# Antibody Fv variants against UPF0102 protein C3F13_08145

The target was UPF0102 protein C3F13_08145 from Chloroflexota.

Target sequence: MKSTRLRTLGKHGESIAAEYLKNKGYTILETNWHSSYGEIDLVASQAGVITFIEVKTRASKSFGPPEVSITPRKLEHMRNSAEYYMAEHPGITNEWRIDAIAIQLQTGNLPPLIEHFENVVS

Starting Fv, numbered sequentially along each chain: VH: QVELVQSGAEVKKPGESLKISCKGSGYKVLYFPIGWVRQAPGKGLEWMGIINPLESETRYSPSFQGQVTISADKSISTAYLQWSSLKASDTAMYYCATVNIVDWPFVYWGQGTLVTVSS VL: DIALTQPASVSGSPGQSITISCTGTSSDIEGFDFVSWYQQHPGKAPKLMIYDVSERPSGVSNRFSGSKSGNTASLTISGLQAEDEADYYCSSASDDTDFVVFGGGTKLTVL

The two are predicted to dock like this:
Amino acid sequence: MKSTRLRTLGKHGESIAAEYLKNKGYTILETNWHSSYGEIDLVASQAGVITFIEVKTRASKSFGPPEVSITPRKLEHMRNSAEYYMAEHPGITNEWRIDAIAIQLQTGNLPPLIEHFENVVS
Amino acid sequence: QVELVQSGAEVKKPGESLKISCKGSGYKVLYFPIGWVRQAPGKGLEWMGIINPLESETRYSPSFQGQVTISADKSISTAYLQWSSLKASDTAMYYCATVNIVDWPFVYWGQGTLVTVSS
Amino acid sequence: DIALTQPASVSGSPGQSITISCTGTSSDIEGFDFVSWYQQHPGKAPKLMIYDVSERPSGVSNRFSGSKSGNTASLTISGLQAEDEADYYCSSASDDTDFVVFGGGTKLTVL
Repeated sequence: MKSTRLRTLGKHGESIAAEYLKNKGYTILETNWHSSYGEIDLVASQAGVITFIEVKTRASKSFGPPEVSITPRKLEHMRNSAEYYMAEHPGITNEWRIDAIAIQLQTGNLPPLIEHFENVVS
Repeated sequence: QVELVQSGAEVKKPGESLKISCKGSGYKVLYFPIGWVRQAPGKGLEWMGIINPLESETRYSPSFQGQVTISADKSISTAYLQWSSLKASDTAMYYCATVNIVDWPFVYWGQGTLVTVSS
Repeated sequence: DIALTQPASVSGSPGQSITISCTGTSSDIEGFDFVSWYQQHPGKAPKLMIYDVSERPSGVSNRFSGSKSGNTASLTISGLQAEDEADYYCSSASDDTDFVVFGGGTKLTVL
């Protein structure tokens, strides 16, 4: 799969994840938010909790639950970005977490499969 | 099940503007970009362009770039096809369809909107 | 530019197998990897019959099959029936682009 196509499908997966979150009652605060520590795919809120989301997109024919893992290095970058975001937005809750959303893009007439993993930081 | 319902037939004169619509059922329709396809009377299918409503990103066939405007309102799951100044040669059936960008099939089709442009 | 050439018409008798061809330019094989086929009865919207060269959506009869060799894709209809009389279109798209092309269409007559 060519690198341009991978970026296109990844962007589509992120848009699907954002729409999924809205339908679950989240408010989307940021998309592709940049800090000196890296990019956060989505920042959203629900019930006073700010959620920083990593979106993982696959376009494959395999079925079954995708394993969604965030490397320790990526997780540290996300944590630092979250702390920076919270510092830049004083007056909102101090409660935050990191989530992952797995998007499995399918072919033909099949809709994407979506799985949401809450609080992937132990 | 995805269903696409298009606005009704139009009879117009050259030089008039027109905006036709394609409304999808349910929020899951937003997971698929919407393509527009033209079919002149007795002729084949012609791809006009595609819009991804979640990203507000539109792509046009070279033959239709600058000739029409494709837009969407994702809050009501609706895509639009618009002319600022119709020509008699715009007389055709216009279809919308969902498109899967993984392998590019046009999967669920609207019923079509007949546009007739005549003096 | 990718152009898709189909025969203007084909015909067959009930029970026969027929094949409709769709030939594209060979300059970019990636642009021909995503072939779809559509059936259109008079006055009706097109219906997806085959996607990704050879895949059938659920609800489409296994009498319809697709294949590709080089830059020519084929739709084969076995056990031809009167209701198969329709126009048939192929389409193709590039892996890197939102550019889609339809073939000119083939009228299938069942005699």

Every structure and binding outcome here came from prediction, not measurement.

## VH P33W

VH P33W, in CDR-H1, was predicted to improve binding. Proline had only grazed target His12, whereas tryptophan hydrogen-bonded to it and lay against target Thr8. VH Arg59 gained a hydrogen bond to that threonine, while VH Asn52 and Glu55 lost theirs to target His12 and Ser15. The larger side chain may have suited this helix, or removing proline may have relaxed the loop. This variant became the parent sequence.

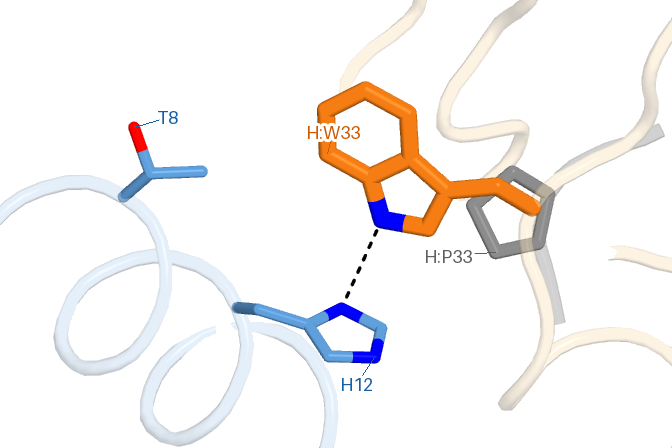
VH P33W beside target Thr8 and His12, with the old side chain gray, the new one orange and target residues blue. Dashes in these pictures mark polar contacts in a single prediction; the text goes by what most predictions agree on, which may be fewer bonds.

## VH P105S

Predicted affinity was essentially unchanged by VH P105S in CDR-H3. Proline had rested against target Gly108, and serine hydrogen-bonded to that residue's backbone instead, apparently an even trade. The parent sequence kept proline.

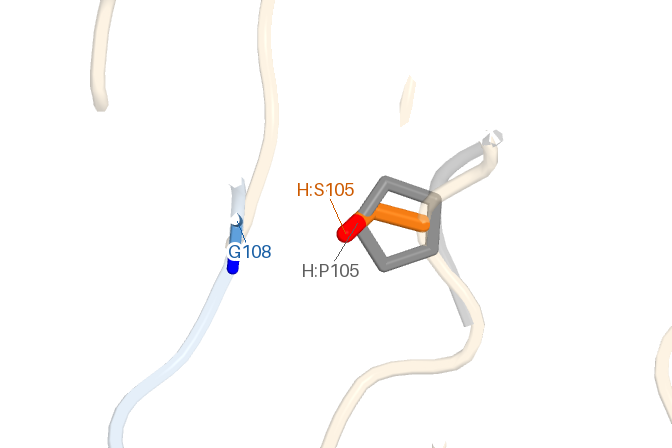
VH P105S next to target Gly108.

## VH V102Y and VL D95E

The variant combining VH V102Y and VL D95E was predicted to bind more weakly and was dropped. In CDR-H3, tyrosine kept the backbone hydrogen bond to target Arg5 but exchanged contact with target Leu105 for Thr107. In CDR-L3, glutamate lost the aspartate's contact with target Arg5 and only skimmed the target's N-terminus. Either mutation could have been responsible.

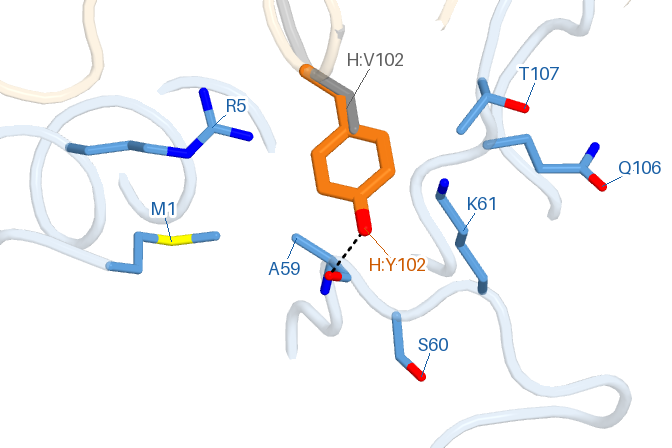
VH V102Y among target residues including Arg5, Ala59 and Thr107.

## VH Y27M and VH W33N

Together, VH Y27M and VH W33N were expected to reduce affinity sharply. Within CDR-H1, methionine gained a contact with target Asn23, but asparagine lost the tryptophan's hold on target Thr8 and His12. The hydrogen bond from VH Arg59 to target Thr8 also disappeared. A small polar residue at VH position 33 was a plausible cause, though it was not tested alone. Neither mutation was kept.

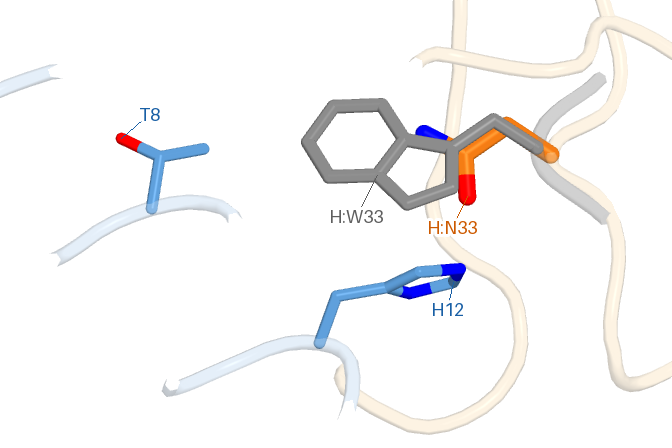
VH W33N with target Thr8 and His12.

## VL D98E

Predicted affinity was higher with VL D98E in CDR-L3. Aspartate had made no consistent contact, while glutamate reached target Thr4 and Thr8 and hydrogen-bonded to the latter. The charge was the same, so the extra methylene probably brought the carboxylate within range of the helix. VH Asn52 also gained a hydrogen bond to target Ser15. The mutation joined the parent sequence.

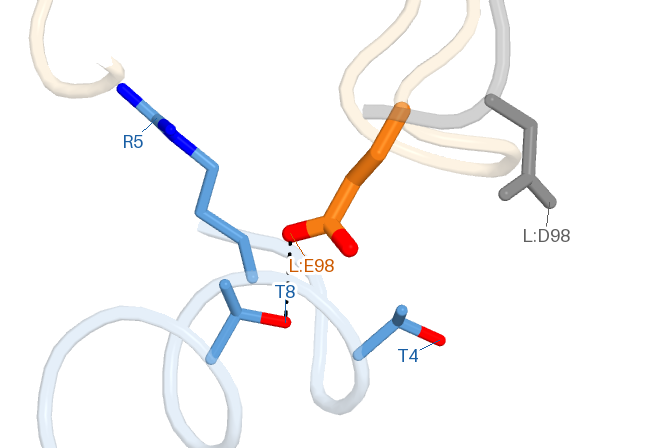
VL D98E near target Thr4, Arg5 and Thr8.

## VH Y31F

VH Y31F, which removed a hydroxyl from CDR-H1, was predicted to impair binding. Phenylalanine kept the backbone hydrogen bond to target His12 and still nestled against target Ile16, Glu19, Pro112 and Ile114. Neighboring contacts were both gained and lost, leaving no clear explanation. Tyrosine stayed.

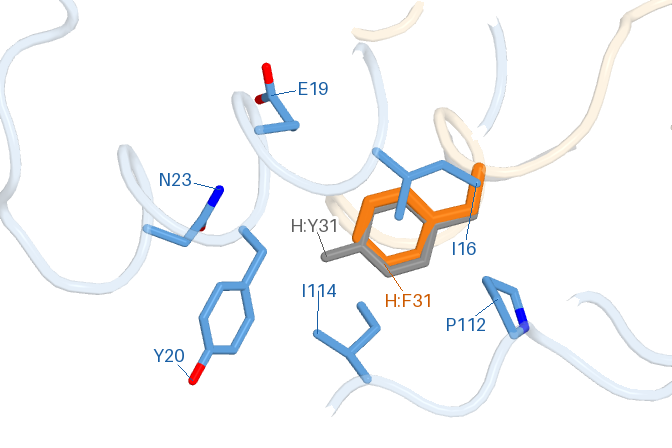
VH Y31F amid target Ile16, Glu19, Tyr20, Asn23, Pro112 and Ile114.

## VH R59G and VH P105A

With VH R59G and VH P105A, predicted affinity was lower, and the pair was set aside. Glycine in CDR-H2 removed the arginine's hydrogen bond to target Thr8, and alanine in CDR-H3 retained little of the proline's contact with target Gly108. Both could also have made the backbone more flexible, but their effects could not be separated.

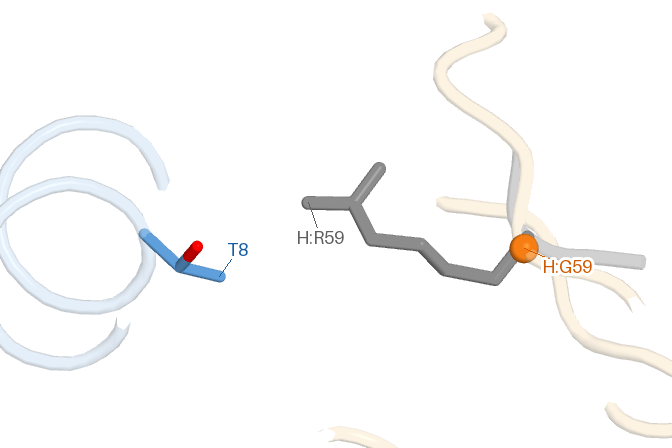
VH R59G beside target Thr8.

## VH F32S

The VH F32S variant was predicted to bind more weakly. The CDR-H1 phenylalanine had leaned on Leu110 and Pro111 in a target loop, whereas serine made no lasting contact. A small polar side chain was presumably a poor match for that nonpolar patch, and the parent sequence stood.

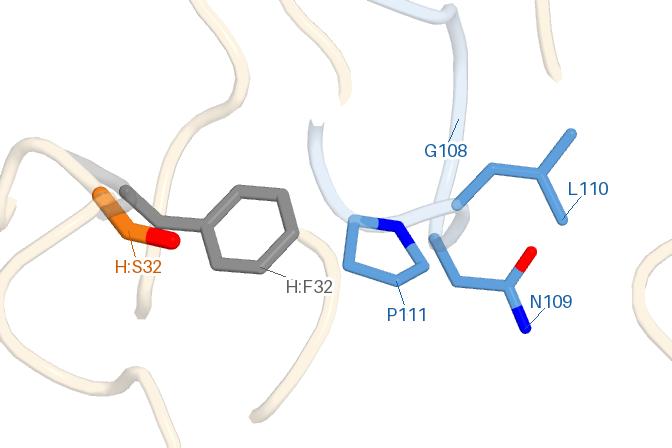
VH F32S facing target Gly108, Asn109, Leu110 and Pro111.

## VH W33L

VH W33L left predicted binding about the same and was not adopted. Leucine lost the contacts with target Thr8 and His12, but VH Asn52 picked up a hydrogen bond to that histidine, and VH Tyr27 and Leu30 reached target Asn23 and Glu19. The indole's own hydrogen bond therefore seemed dispensable. Hydrophobic bulk that shaped the surrounding loops would fit all the residues tried here.

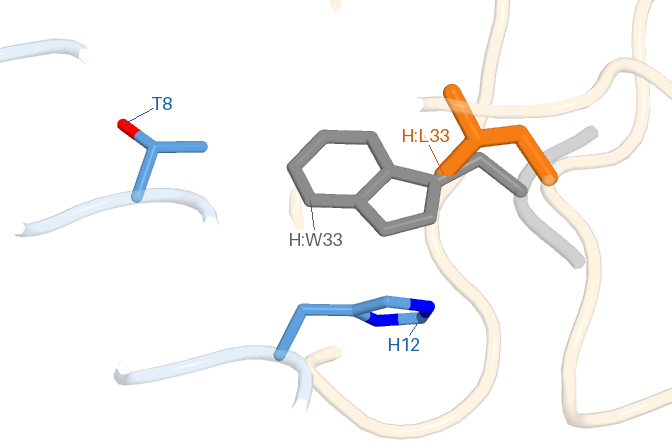
VH W33L alongside target Thr8 and His12.

## VH E55T and VL P57L

The combination of VH E55T and VL P57L was expected to enhance affinity. In CDR-H2, threonine only brushed target Ser15, where glutamate had made fuller contact. In CDR-L2, leucine reached target Asn109, which proline had not engaged. The benefit might have come from that added contact or from removing a negative charge near the helix carrying target Glu19. Neither mutation was isolated, and both entered the parent sequence.

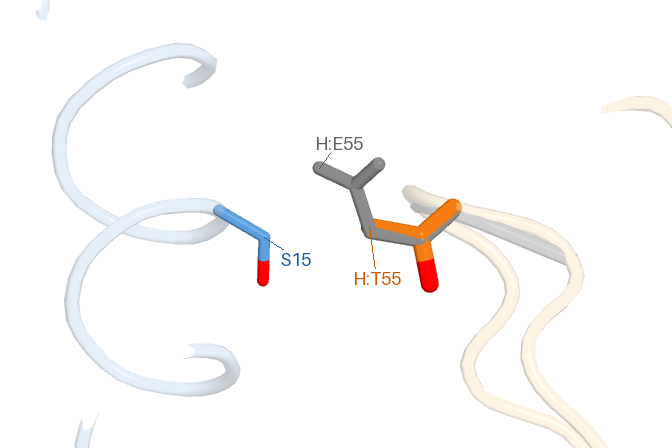
VH E55T next to target Ser15.

## VL L57F

No appreciable change in affinity was predicted for VL L57F. Phenylalanine sat against target Asn109 as leucine had. VH Tyr108 gained a hydrogen bond to that asparagine, while VL Tyr51 lost contact with target Thr107. Either hydrophobic side chain seemed adequate, and leucine remained.

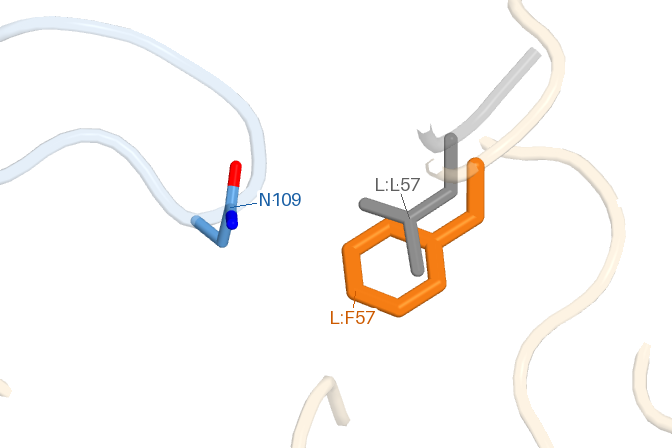
VL L57F beside target Asn109.

## VH N100V and VH W104R

VH N100V with VH W104R, both in CDR-H3, was predicted to impair binding severely. Asparagine had hydrogen-bonded to the backbone of target Gln106 and Gly108, and tryptophan had lain against target Arg5. The variant could not be placed reliably on the target, so its contacts were unknown. Valine lacked a hydrogen-bonding side chain, and arginine might have repelled target Arg5, so either could have contributed. Both were discarded.

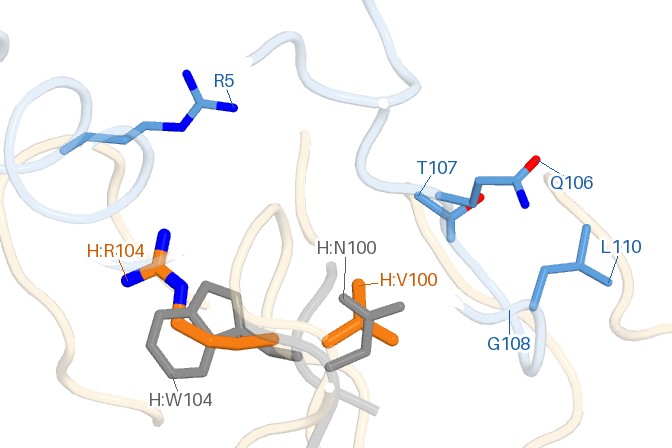
VH N100V and VH W104R with target Arg5, Gln106, Thr107, Gly108 and Leu110.

## VL F34D

The VL F34D variant was predicted to bind about as tightly as the parent sequence and was not carried forward. The CDR-L1 phenylalanine had no persistent contact in the parent, while aspartate formed a salt bridge with target Lys61. The cost of stripping water from the charges may have canceled their attraction.

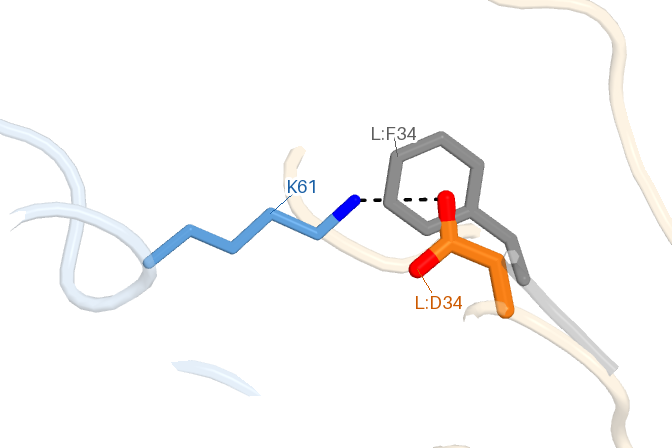
VL F34D near target Lys61.

## VH V99L

Predicted affinity held steady with VH V99L, at the base of CDR-H3. Neither side chain engaged the target consistently, which probably explained why this conservative swap was tolerated. Valine was retained.

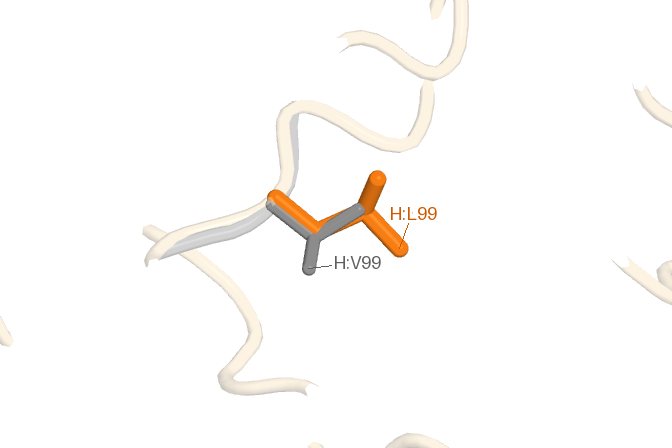
VH V99L, with no target residue close enough to be drawn.

## VH L54I

VH L54I in CDR-H2 was expected to have little effect on affinity. Both isomers contacted Ser15 and Glu19 on the target helix, suggesting that this surface was indifferent to where the side chain branched. The parent sequence kept leucine.

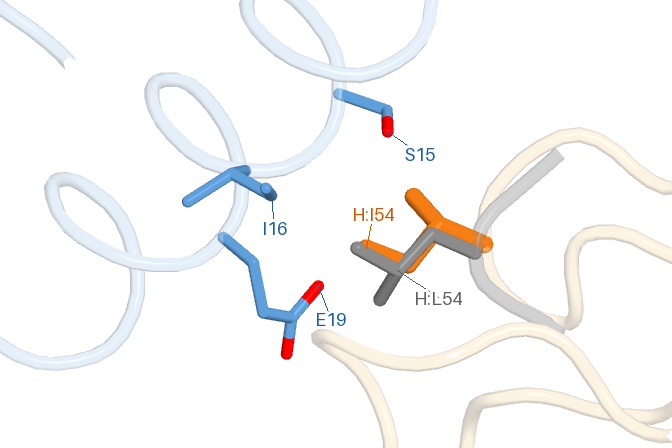
VH L54I beside target Ser15, Ile16 and Glu19.

## VH F32Y

With VH F32Y, predicted binding was comparable to that of the parent sequence. Tyrosine traded the contacts with target Leu110 and Pro111 for a hydrogen bond to the backbone of target Asn109. Unlike serine, either aromatic residue was apparently long enough to engage this loop. Phenylalanine stayed.

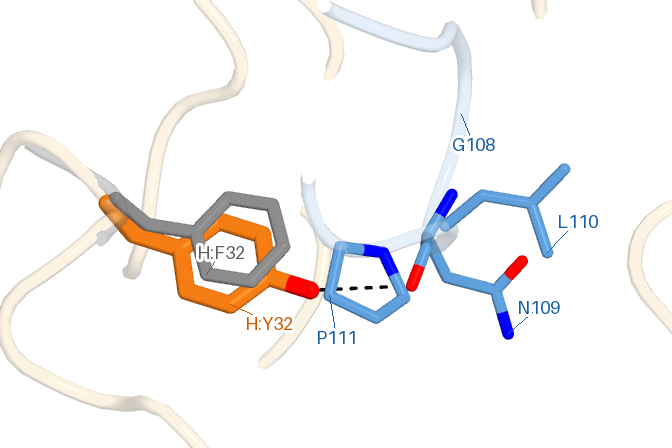
VH F32Y facing target Gly108, Asn109, Leu110 and Pro111.

## VH D103H

VH D103H in CDR-H3 made no real difference to predicted affinity and was not kept. Histidine lost the aspartate's hydrogen bond to the backbone of target Gly108 and most of its contact with target Thr107. A new hydrogen bond from VH Tyr108 to target Asn109 may have compensated, although the contacts did not fully explain the tolerance.

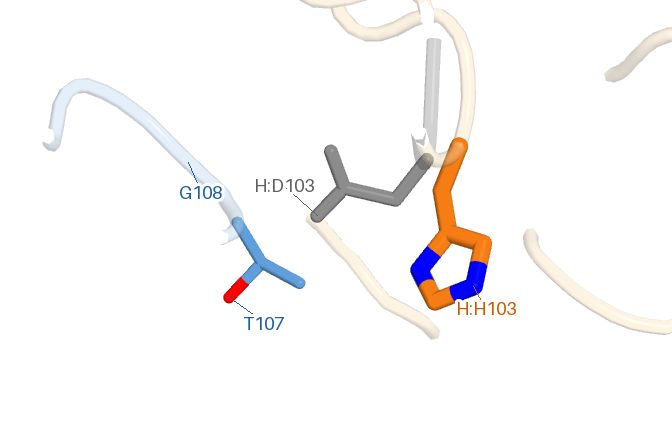
VH D103H near target Thr107 and Gly108.

## VH P33W, VH E55T, VL P57L and VL D98E together

The highest-ranked design carried these four mutations. It had a confidently modelled interface and was predicted to bind far more tightly than the starting Fv.

Final sequence: VH: QVELVQSGAEVKKPGESLKISCKGSGYKVLYFWIGWVRQAPGKGLEWMGIINPLTSETRYSPSFQGQVTISADKSISTAYLQWSSLKASDTAMYYCATVNIVDWPFVYWGQGTLVTVSS VL: DIALTQPASVSGSPGQSITISCTGTSSDIEGFDFVSWYQQHPGKAPKLMIYDVSERLSGVSNRFSGSKSGNTASLTISGLQAEDEADYYCSSASDDTEFVVFGGGTKLTVL

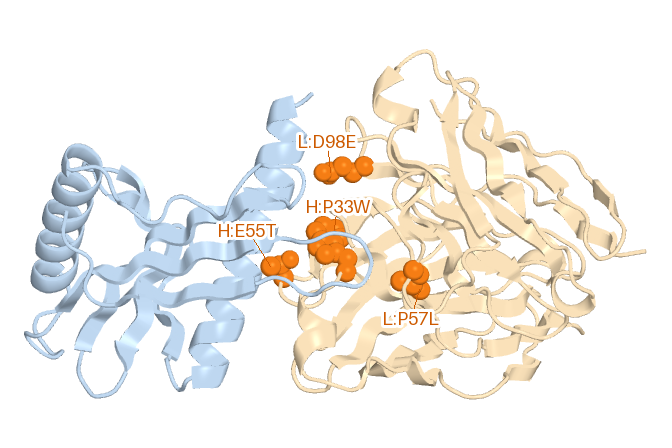
The whole final complex, with the target pale blue, the binder pale orange and side chains that differ from the start as orange spheres.

Along the target helix, the predictions favored tyrosine at VH 31 beside target Ile16 and Glu19, and a bulky hydrophobic residue, tryptophan or leucine, at VH 33. They preferred glutamate to aspartate at VL 98, where it reached target Thr8 and, in the final model, joined VL Asp95 in forming salt bridges with target Arg5.

Along the target loop from Gln106 to Pro112, they favored an aromatic residue at VH 32. Leucine or phenylalanine at VL 57 suited target Asn109, at least when paired with VH Thr55. In CDR-H3, the best design used VH Asn100 to hydrogen-bond to this loop's backbone, with VH Val102 against target Leu105 and VH Trp104 against target Arg5.

The predictions argued against removing the VH Tyr31 hydroxyl or shrinking VH Phe32 to serine. On the less direct evidence of paired mutations, they also favored retaining VH Arg59, Asn100, Val102 and Trp104 and VL Asp95, and avoiding asparagine at VH 33. A new hydrogen bond or salt bridge was not in itself enough to raise predicted affinity.